The target, a PEGA domain-containing protein from Myroides: MAQLIVRRKKAVVDRNRNYSVFLDGDKIALIPNGEELTFNINAGKHIISAKVDWNSSNAIVFEVQENDIIHFTLSTANPFSAIYYTLVKPNKYLKFKLHSITK

The starting design, a minibinder of 94 residues: SRTARRIAALLARHADVLERAVSDYHGRPVDLELQDLALDMLAGAAEEAAAQGGLTADQLLERFVTAILRFFGVDDDDIRERLVDYFQREYRRQ

A model of the two together, with the target as the first chain:
């Protein structure tokens, strides 16, 4: 087993709403603003993304070995950019970034 | 596009409904006109979204209302649903 950590950065936009986290196409969690969640996952290849309403993040394909710890951050658009992403680019409203991989 | 212009005109005509909902949520007066830059960005983004195609008027209205509420920090799902329903009905009456 490996560990997946997802930290949602604190933001003003959607501060009282939860985002859906998807791993390998399955919804694995609702993540509140400013929270960090930890999951046990199988070694191998995975894909992670997040959604809210009709909006989503980039998808990240990643691979982990046994006992790896992989950490992603999930961020939200600021109030001004949220106008543009809500209307024009719904799949860029949220952003996943790889923070670290440790053994 | 004609749809985006009609939606923008509808939102402008009923700006008091939006302003009241935002103000009631925050428990203080919020003046939407003081956010003219946000309104200009809304108009521009709406024209671009409409130009992409594939969106119904109902979908554009939902995006418009949601963008406004996100900008003003109103994240109550019931308020959004009621406002979206209100503007979708008003649009159909035009």
């Amino acid at each position: 087993m490996a560990q997946l950590i997802v930290r949602r950065k604190k933001a003003v936009v959607d501060r009282n709403r939860n985002y859906s986290v998807f791993l390998d196409g399955d919804k694995i969690a609702l993540i509140p603003n400013g929270e960090e969640l930890t999951f046990n996952i199988n070694a191998g290849k995975h894909i992670i993304s997040a959604k809210v309403d009709w909006n989503s993040s980039n998808a990240i394909v990643f691979e982990v070995q046994e006992n790896d710890i992989i950490h992603f951050t999930l961020s939200t658009a600021n109030p001004f950019s949220a106008i543009y992403y809500t209307l024009v680019k719904p799949n860029k409203y949220l952003k996943f970034k790889l923070h670290s991989i440790t053994k | 596009s004609r749809t985006a212009r009609r939606i923008a005109a509808l939102l402008a005509r009923h700006a008091d409904v939006l302003e009241r909902a935002v103000s009631d949520y925050h428990g203080r007066p919020v003046d939407l006109e003081l956010q003219d830059l946000a309104l200009d960005m809304l108009a521009g983004a709406a024209e671009e979204a409409a130009a992409q195609g594939g969106l119904t008027a109902d979908q554009l209205l939902e995006r418009f209302v949601t963008a406004i509420l996100r900008f003003f920090g109103v994240d109550d799902d019931d308020i959004r649903e009621r406002l979206v329903d209100y503007f979708q009905r008003e649009y159909r009456r035009q």

The site on the target has two parts. A helical stretch presents a largely hydrophobic surface made of Pro79, Phe80, Ile83, Tyr84, Thr86, Leu87 and Val88. Beside it, loops supply Trp54, Tyr93 and a cluster of polar and charged residues, including Arg15, Asn16, Arg17, Asp53 and Asn55. The binder lays its second and third helices against the hydrophobic surface, while the third helix, the following loop and the fourth helix reach the target's loops.

All structures and binding effects described here are computed predictions, and none is a measurement. Each variant carries one mutation in the binder and is compared with the template, meaning the best design so far.

We begin with leucine in place of Phe71, a residue of the third helix whose ring rests against the target's Pro79, Phe80 and Ile83. The predicted call is much weaker binding. The variant cannot be placed reliably on the target, so its contacts are unknown. Leucine is still hydrophobic, which suggests that the size and flat shape of the ring also matter.

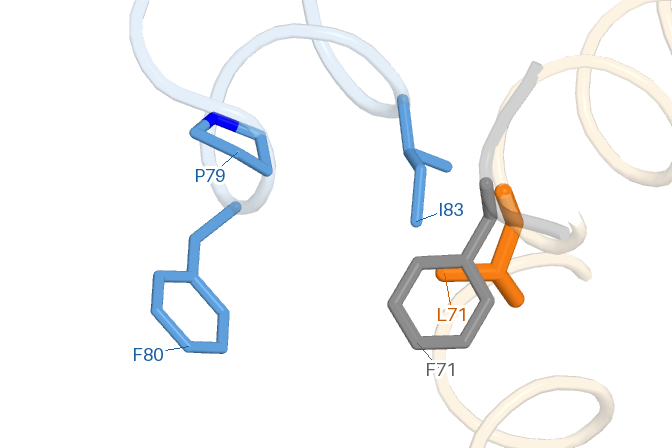
Leucine (orange) in place of Phe71 (gray), with the target's Pro79, Phe80 and Ile83 in blue. The close-ups each come from a single predicted structure, whose polar contacts are dashed; the discussion ignores those that don't recur across predictions.

Methionine in place of Phe71 offers a flexible chain to the same three target residues. With this mutation, predicted affinity falls, and again no dependable bound structure emerges. The loss is smaller than with leucine, perhaps because methionine can adapt to part of the space that the ring fills.

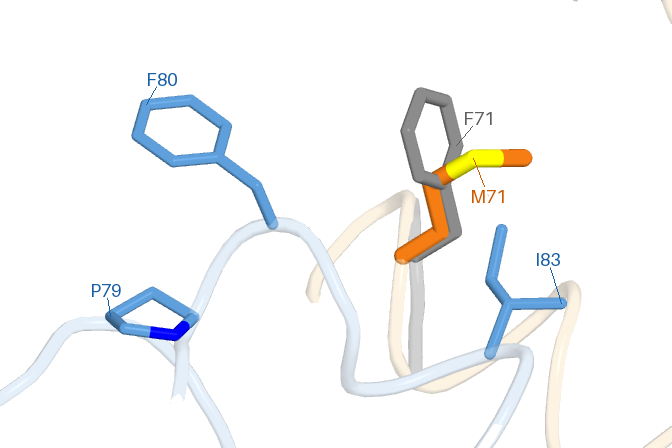
Methionine in place of Phe71, with the target's Pro79, Phe80 and Ile83.

On the second helix, consider glutamate in place of Leu42, which lies against the target's Ile83. The binder ends up binding worse in the prediction, and its position on the target becomes uncertain. A likely reason is that a carboxylate must shed water to sit beside isoleucine and gets no polar partner in return.

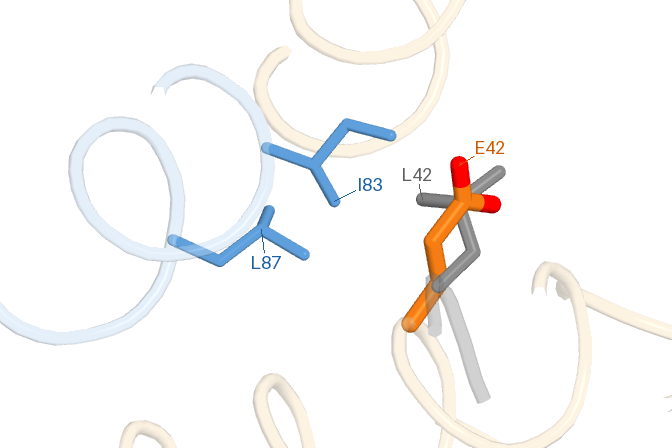
Glutamate in place of Leu42, with the target's Ile83 and Leu87.

Now take tryptophan in place of Arg63. This arginine, on the third helix, leans on the target's Trp54 and Leu87 and donates a hydrogen bond to the Leu87 backbone. On this prediction, the mutation would make binding far weaker. There is no trustworthy complex to inspect, but a rigid indole probably cannot reproduce the reach and hydrogen bonding of a slender arginine.

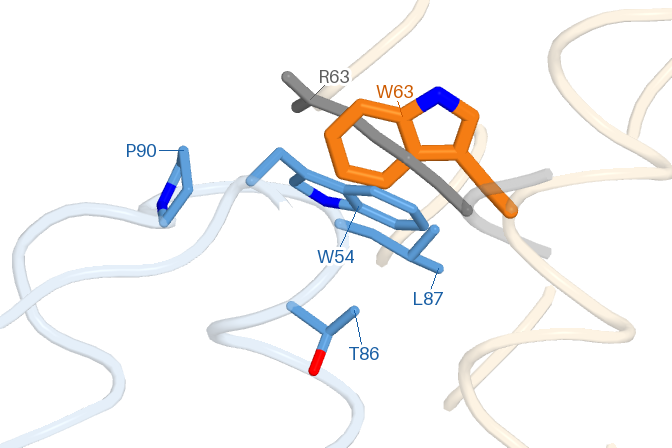
Tryptophan in place of Arg63, with the target's Trp54, Thr86, Leu87 and Pro90.

One helical turn along, arginine in place of Ala67 replaces a methyl group that meets the target's Thr86 and Leu87. After this mutation, the binder is expected to bind far more loosely. No clear binding arrangement is found. Alanine makes contact only at close range, so there is probably little room here for a long, charged side chain.

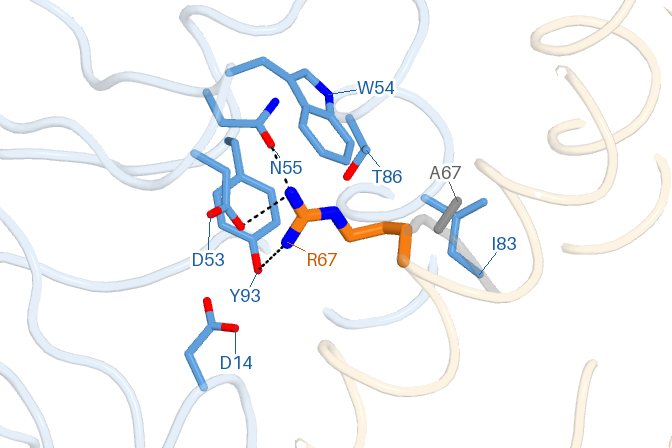
Arginine in place of Ala67, with target residues including Asp53, Trp54, Ile83 and Thr86.

Serine in place of Ala67 adds a hydroxyl to that same methyl, beside the target's Thr86 and Leu87. This variant registers as a large predicted regression from the template, and its contacts cannot be assigned with confidence. Since serine is small, bulk alone is an unlikely explanation. The position seems to reject polarity as well.

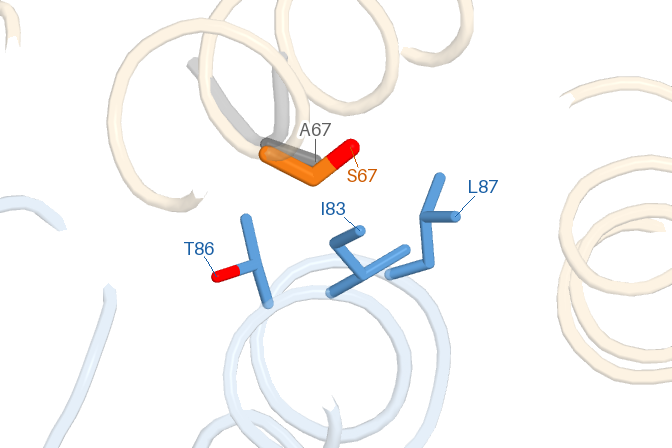
Serine in place of Ala67, with the target's Ile83, Thr86 and Leu87.

Asparagine in place of Arg63 puts a short, neutral amide where arginine spans the target's Trp54 and Leu87. The computed verdict is far worse binding, with no settled placement on the target. Asparagine can donate hydrogen bonds, but it is presumably too short to reach the backbone of the target's Leu87.

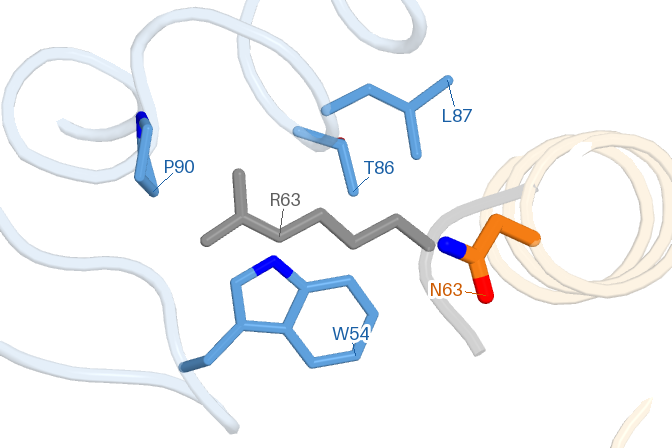
Asparagine in place of Arg63, with the target's Trp54, Thr86, Leu87 and Pro90.

Valine in place of Leu42 shortens the side chain facing the target's Ile83. Through this mutation, predicted affinity rises sharply, and the variant becomes the template. Val42 still touches Ile83. Elsewhere, the binder's Ala45 loses contact with the target's Tyr84, and its Arg63 loses both packing and hydrogen bonding to the target's Leu87. These contacts do not explain the gain. Possibly a compact nonpolar residue lets the helix seat more comfortably, without the cost of burying a charge that glutamate would bring.

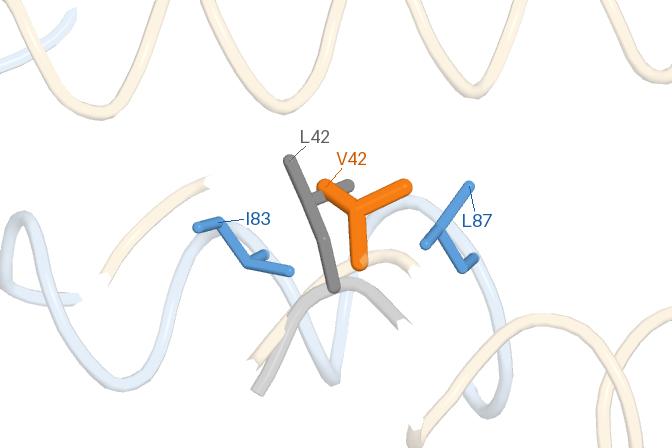
Valine in place of Leu42, with the target's Ile83 and Leu87.

With Val42 carried forward, histidine in place of Phe71 changes the ring that meets the target's Pro79, Phe80 and Ile83. As modelled, the binder ends up binding far worse. His71 hydrogen bonds to the Pro79 backbone and still touches Ile83, but no longer Phe80. The binder's Leu37 and Met41 also part from the target's Phe80, and Met41 from its Ile83. A new hydrogen bond apparently cannot repay the lost hydrophobic packing. Together with leucine and methionine, this points to a need for a large nonpolar ring.

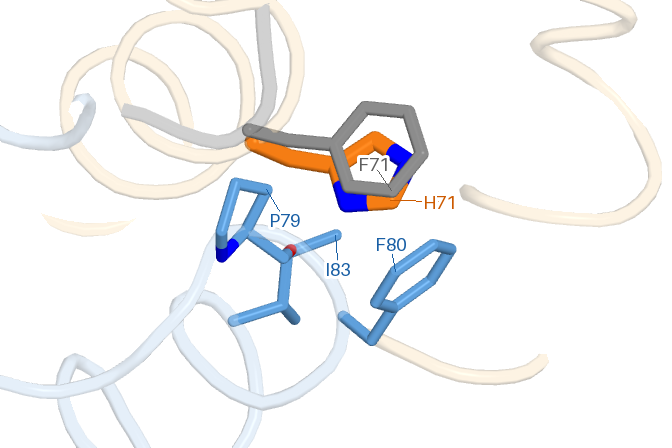
Histidine in place of Phe71, with the target's Pro79, Phe80 and Ile83.

Arginine in place of Glu62 reverses the charge of a third-helix residue lying against the target's Trp54. The prediction is that this would make binding stronger, so Arg62 joins the template. It keeps the contact with Trp54, while the binder's Leu37 loses touch with the target's Phe80. An indole face is electron-rich and generally suits a cation better than an anion, so a cation–π interaction is a plausible reason.

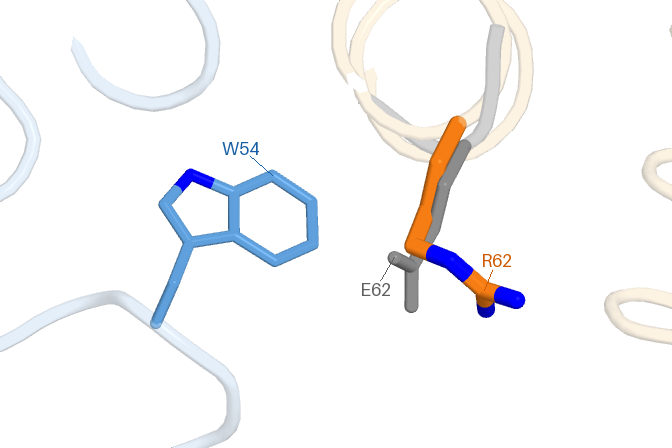
Arginine in place of Glu62, with the target's Trp54.

On the fourth helix, consider tyrosine in place of Arg80. This arginine forms a salt bridge with the target's Asp53, but also sits near the like charge of the target's Arg17. After the mutation, the binder is predicted to hold more loosely. Tyr80 only grazes the target's Asp14 and Arg17, although the binder's Asp75 gains contacts with the target's Asp14 and Arg15. The salt bridge seems to be worth more than relief from the repulsion, and Arg80 stays.

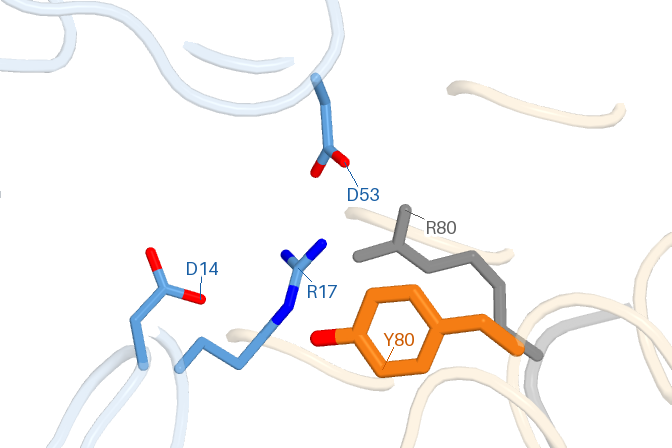
Tyrosine in place of Arg80, with the target's Asp14, Arg17 and Asp53.

Alanine in place of Glu48 trims a second-helix residue that hydrogen bonds to the target's Tyr84 and rests against both Tyr84 and Val88. The computed result is essentially no change from the template, which keeps Glu48. Ala48 retains only the Val88 contact. The interaction with Tyr84 therefore appears to add little, perhaps because water can satisfy both polar groups about as well.

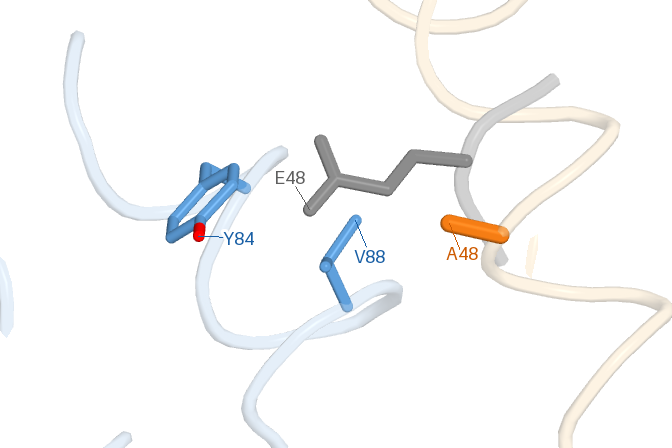
Alanine in place of Glu48, with the target's Tyr84 and Val88.

Alanine in place of Phe64 removes a third-helix ring that contacts the target's Leu87. The predicted call is better binding, and Ala64 is carried forward with Val42 and Arg62. The alanine hardly reaches Leu87, and the binder's Ala67 loses its own contact with that residue, so the contacts offer no explanation. One possibility is that the bulky ring hinders the fit of the surrounding helices.

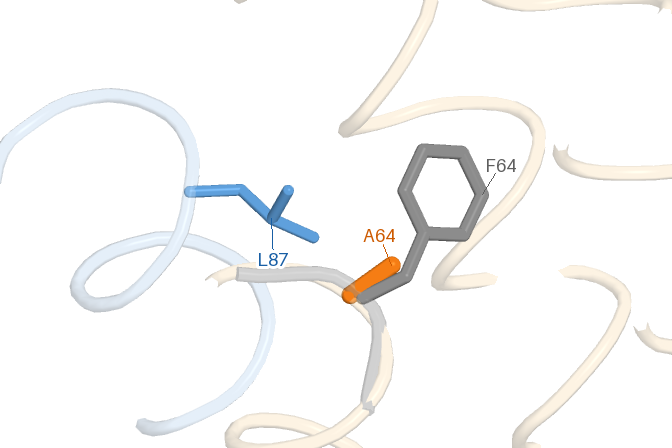
Alanine in place of Phe64, with the target's Leu87.

Lysine in place of Ala64 puts a long, charged chain where the methyl just brushes the target's Leu87. With this mutation, modelled affinity falls steeply, and no reliable complex is obtained. The likely difficulty is a charge in nonpolar surroundings, since even the bulkier phenylalanine permits a defined interface.

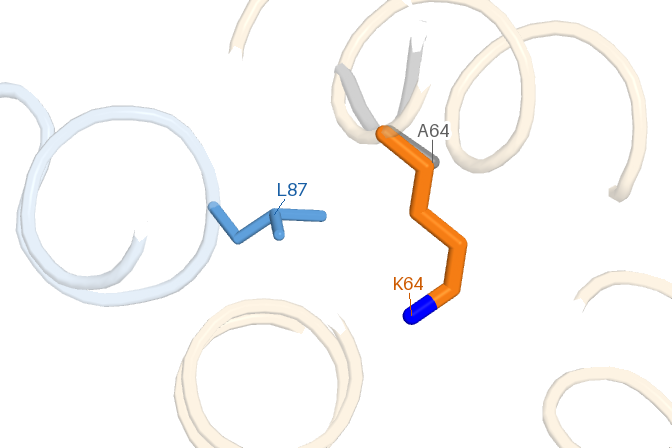
Lysine in place of Ala64, laid onto the template's pose, with the target's Leu87.

Next comes valine in place of Arg63. In the current template, this arginine touches the target's Trp54 and once more contacts Leu87 and hydrogen bonds to its backbone. The binder ends up with far worse predicted binding. Val63 touches both target residues but cannot form that hydrogen bond. The binder's Val42, Ala49 and Thr66 also lose contact with the target's Leu87, Val88 and Thr86, respectively. Read alongside tryptophan and asparagine, this suggests that the position needs arginine's combination of length and a charged, hydrogen-bonding tip.

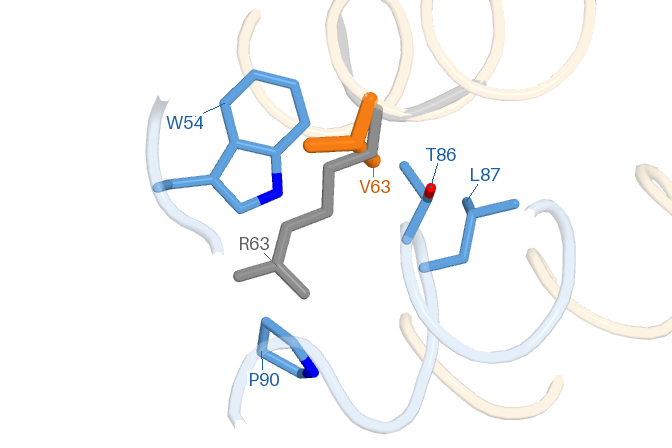
Valine in place of Arg63, with the target's Trp54, Thr86, Leu87 and Pro90.

Tyrosine in place of Ile68 alters a third-helix residue with no consistent target contact. On this prediction, binding would be about the same, and Ile68 is retained. Tyr68 makes no lasting contact either, while the target's Leu87 gains the binder's Ala67 as a neighbour and loses its Val42. The position probably lies outside the interface proper.

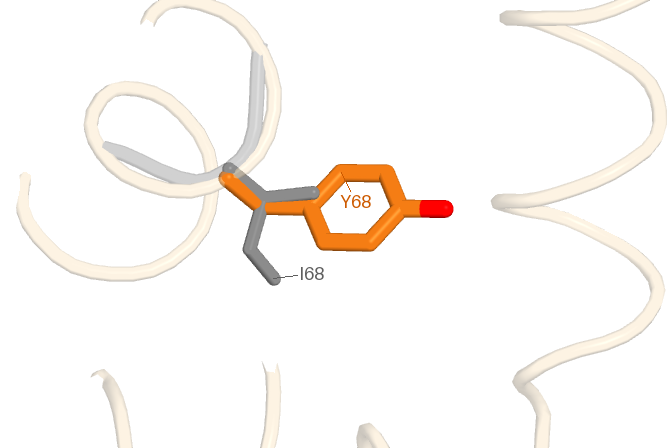
Tyrosine in place of Ile68, with no target residue near enough to be drawn.

In the loop after the third helix, glutamine in place of Gly73 adds a side chain where the binder only skims the target's Arg15. After this mutation, the binder is expected to bind much as before, so the template keeps glycine. Gln73 reaches the target's Val12, and the binder's Ala67 regains contact with the target's Leu87. A peripheral contact like that of Gln73 may gain only about as much as it costs to restrain a flexible side chain.

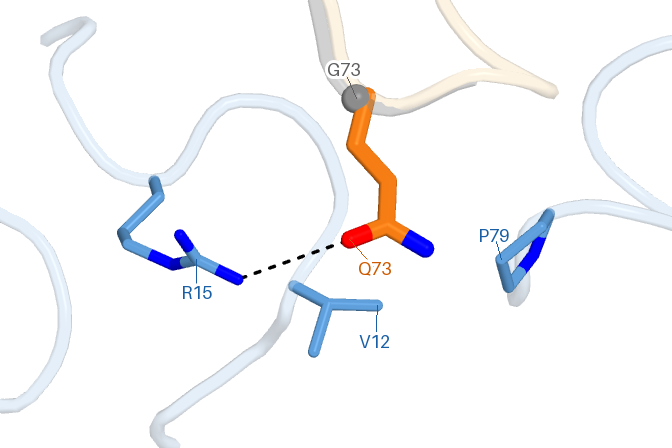
Glutamine in place of Gly73, with the target's Val12, Arg15 and Pro79.

The best design overall has valine in place of Leu42, arginine in place of Glu62 and alanine in place of Phe64. It is predicted to bind far better than the starting design, and its interface is modelled with confidence.

Its sequence: SRTARRIAALLARHADVLERAVSDYHGRPVDLELQDLALDMVAGAAEEAAAQGGLTADQLLRRAVTAILRFFGVDDDDIRERLVDYFQREYRRQ

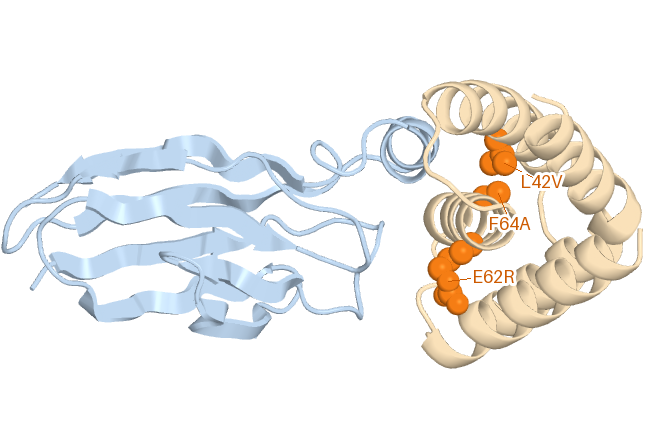
The whole final complex, with the target in pale blue, the binder in pale orange and the side chains that differ from the start as orange spheres.

Against the target's hydrophobic helical stretch, the predictions favor nonpolar binder residues of well-matched size. That means phenylalanine at position 71 for the target's Pro79, Phe80 and Ile83, a compact valine at 42 for its Ile83 and Leu87, and alanine at both 64 and 67. Toward the target's loops they favor arginine: at 62 beside Trp54, at 63 spanning Trp54 and the Leu87 backbone, and at 80 paired with Asp53. The binder's Arg70, Asp75 and Asp77 also make polar contacts with these loops in the model, although no variant tests their contribution.

Binder positions 48, 68 and 73 each tolerate the one substitution tried, with no predicted gain. What the predictions disfavor is a charged side chain at 42 or 64, a larger or more polar one at 67, a smaller or more polar one at 71, and the loss of arginine at 63 or 80.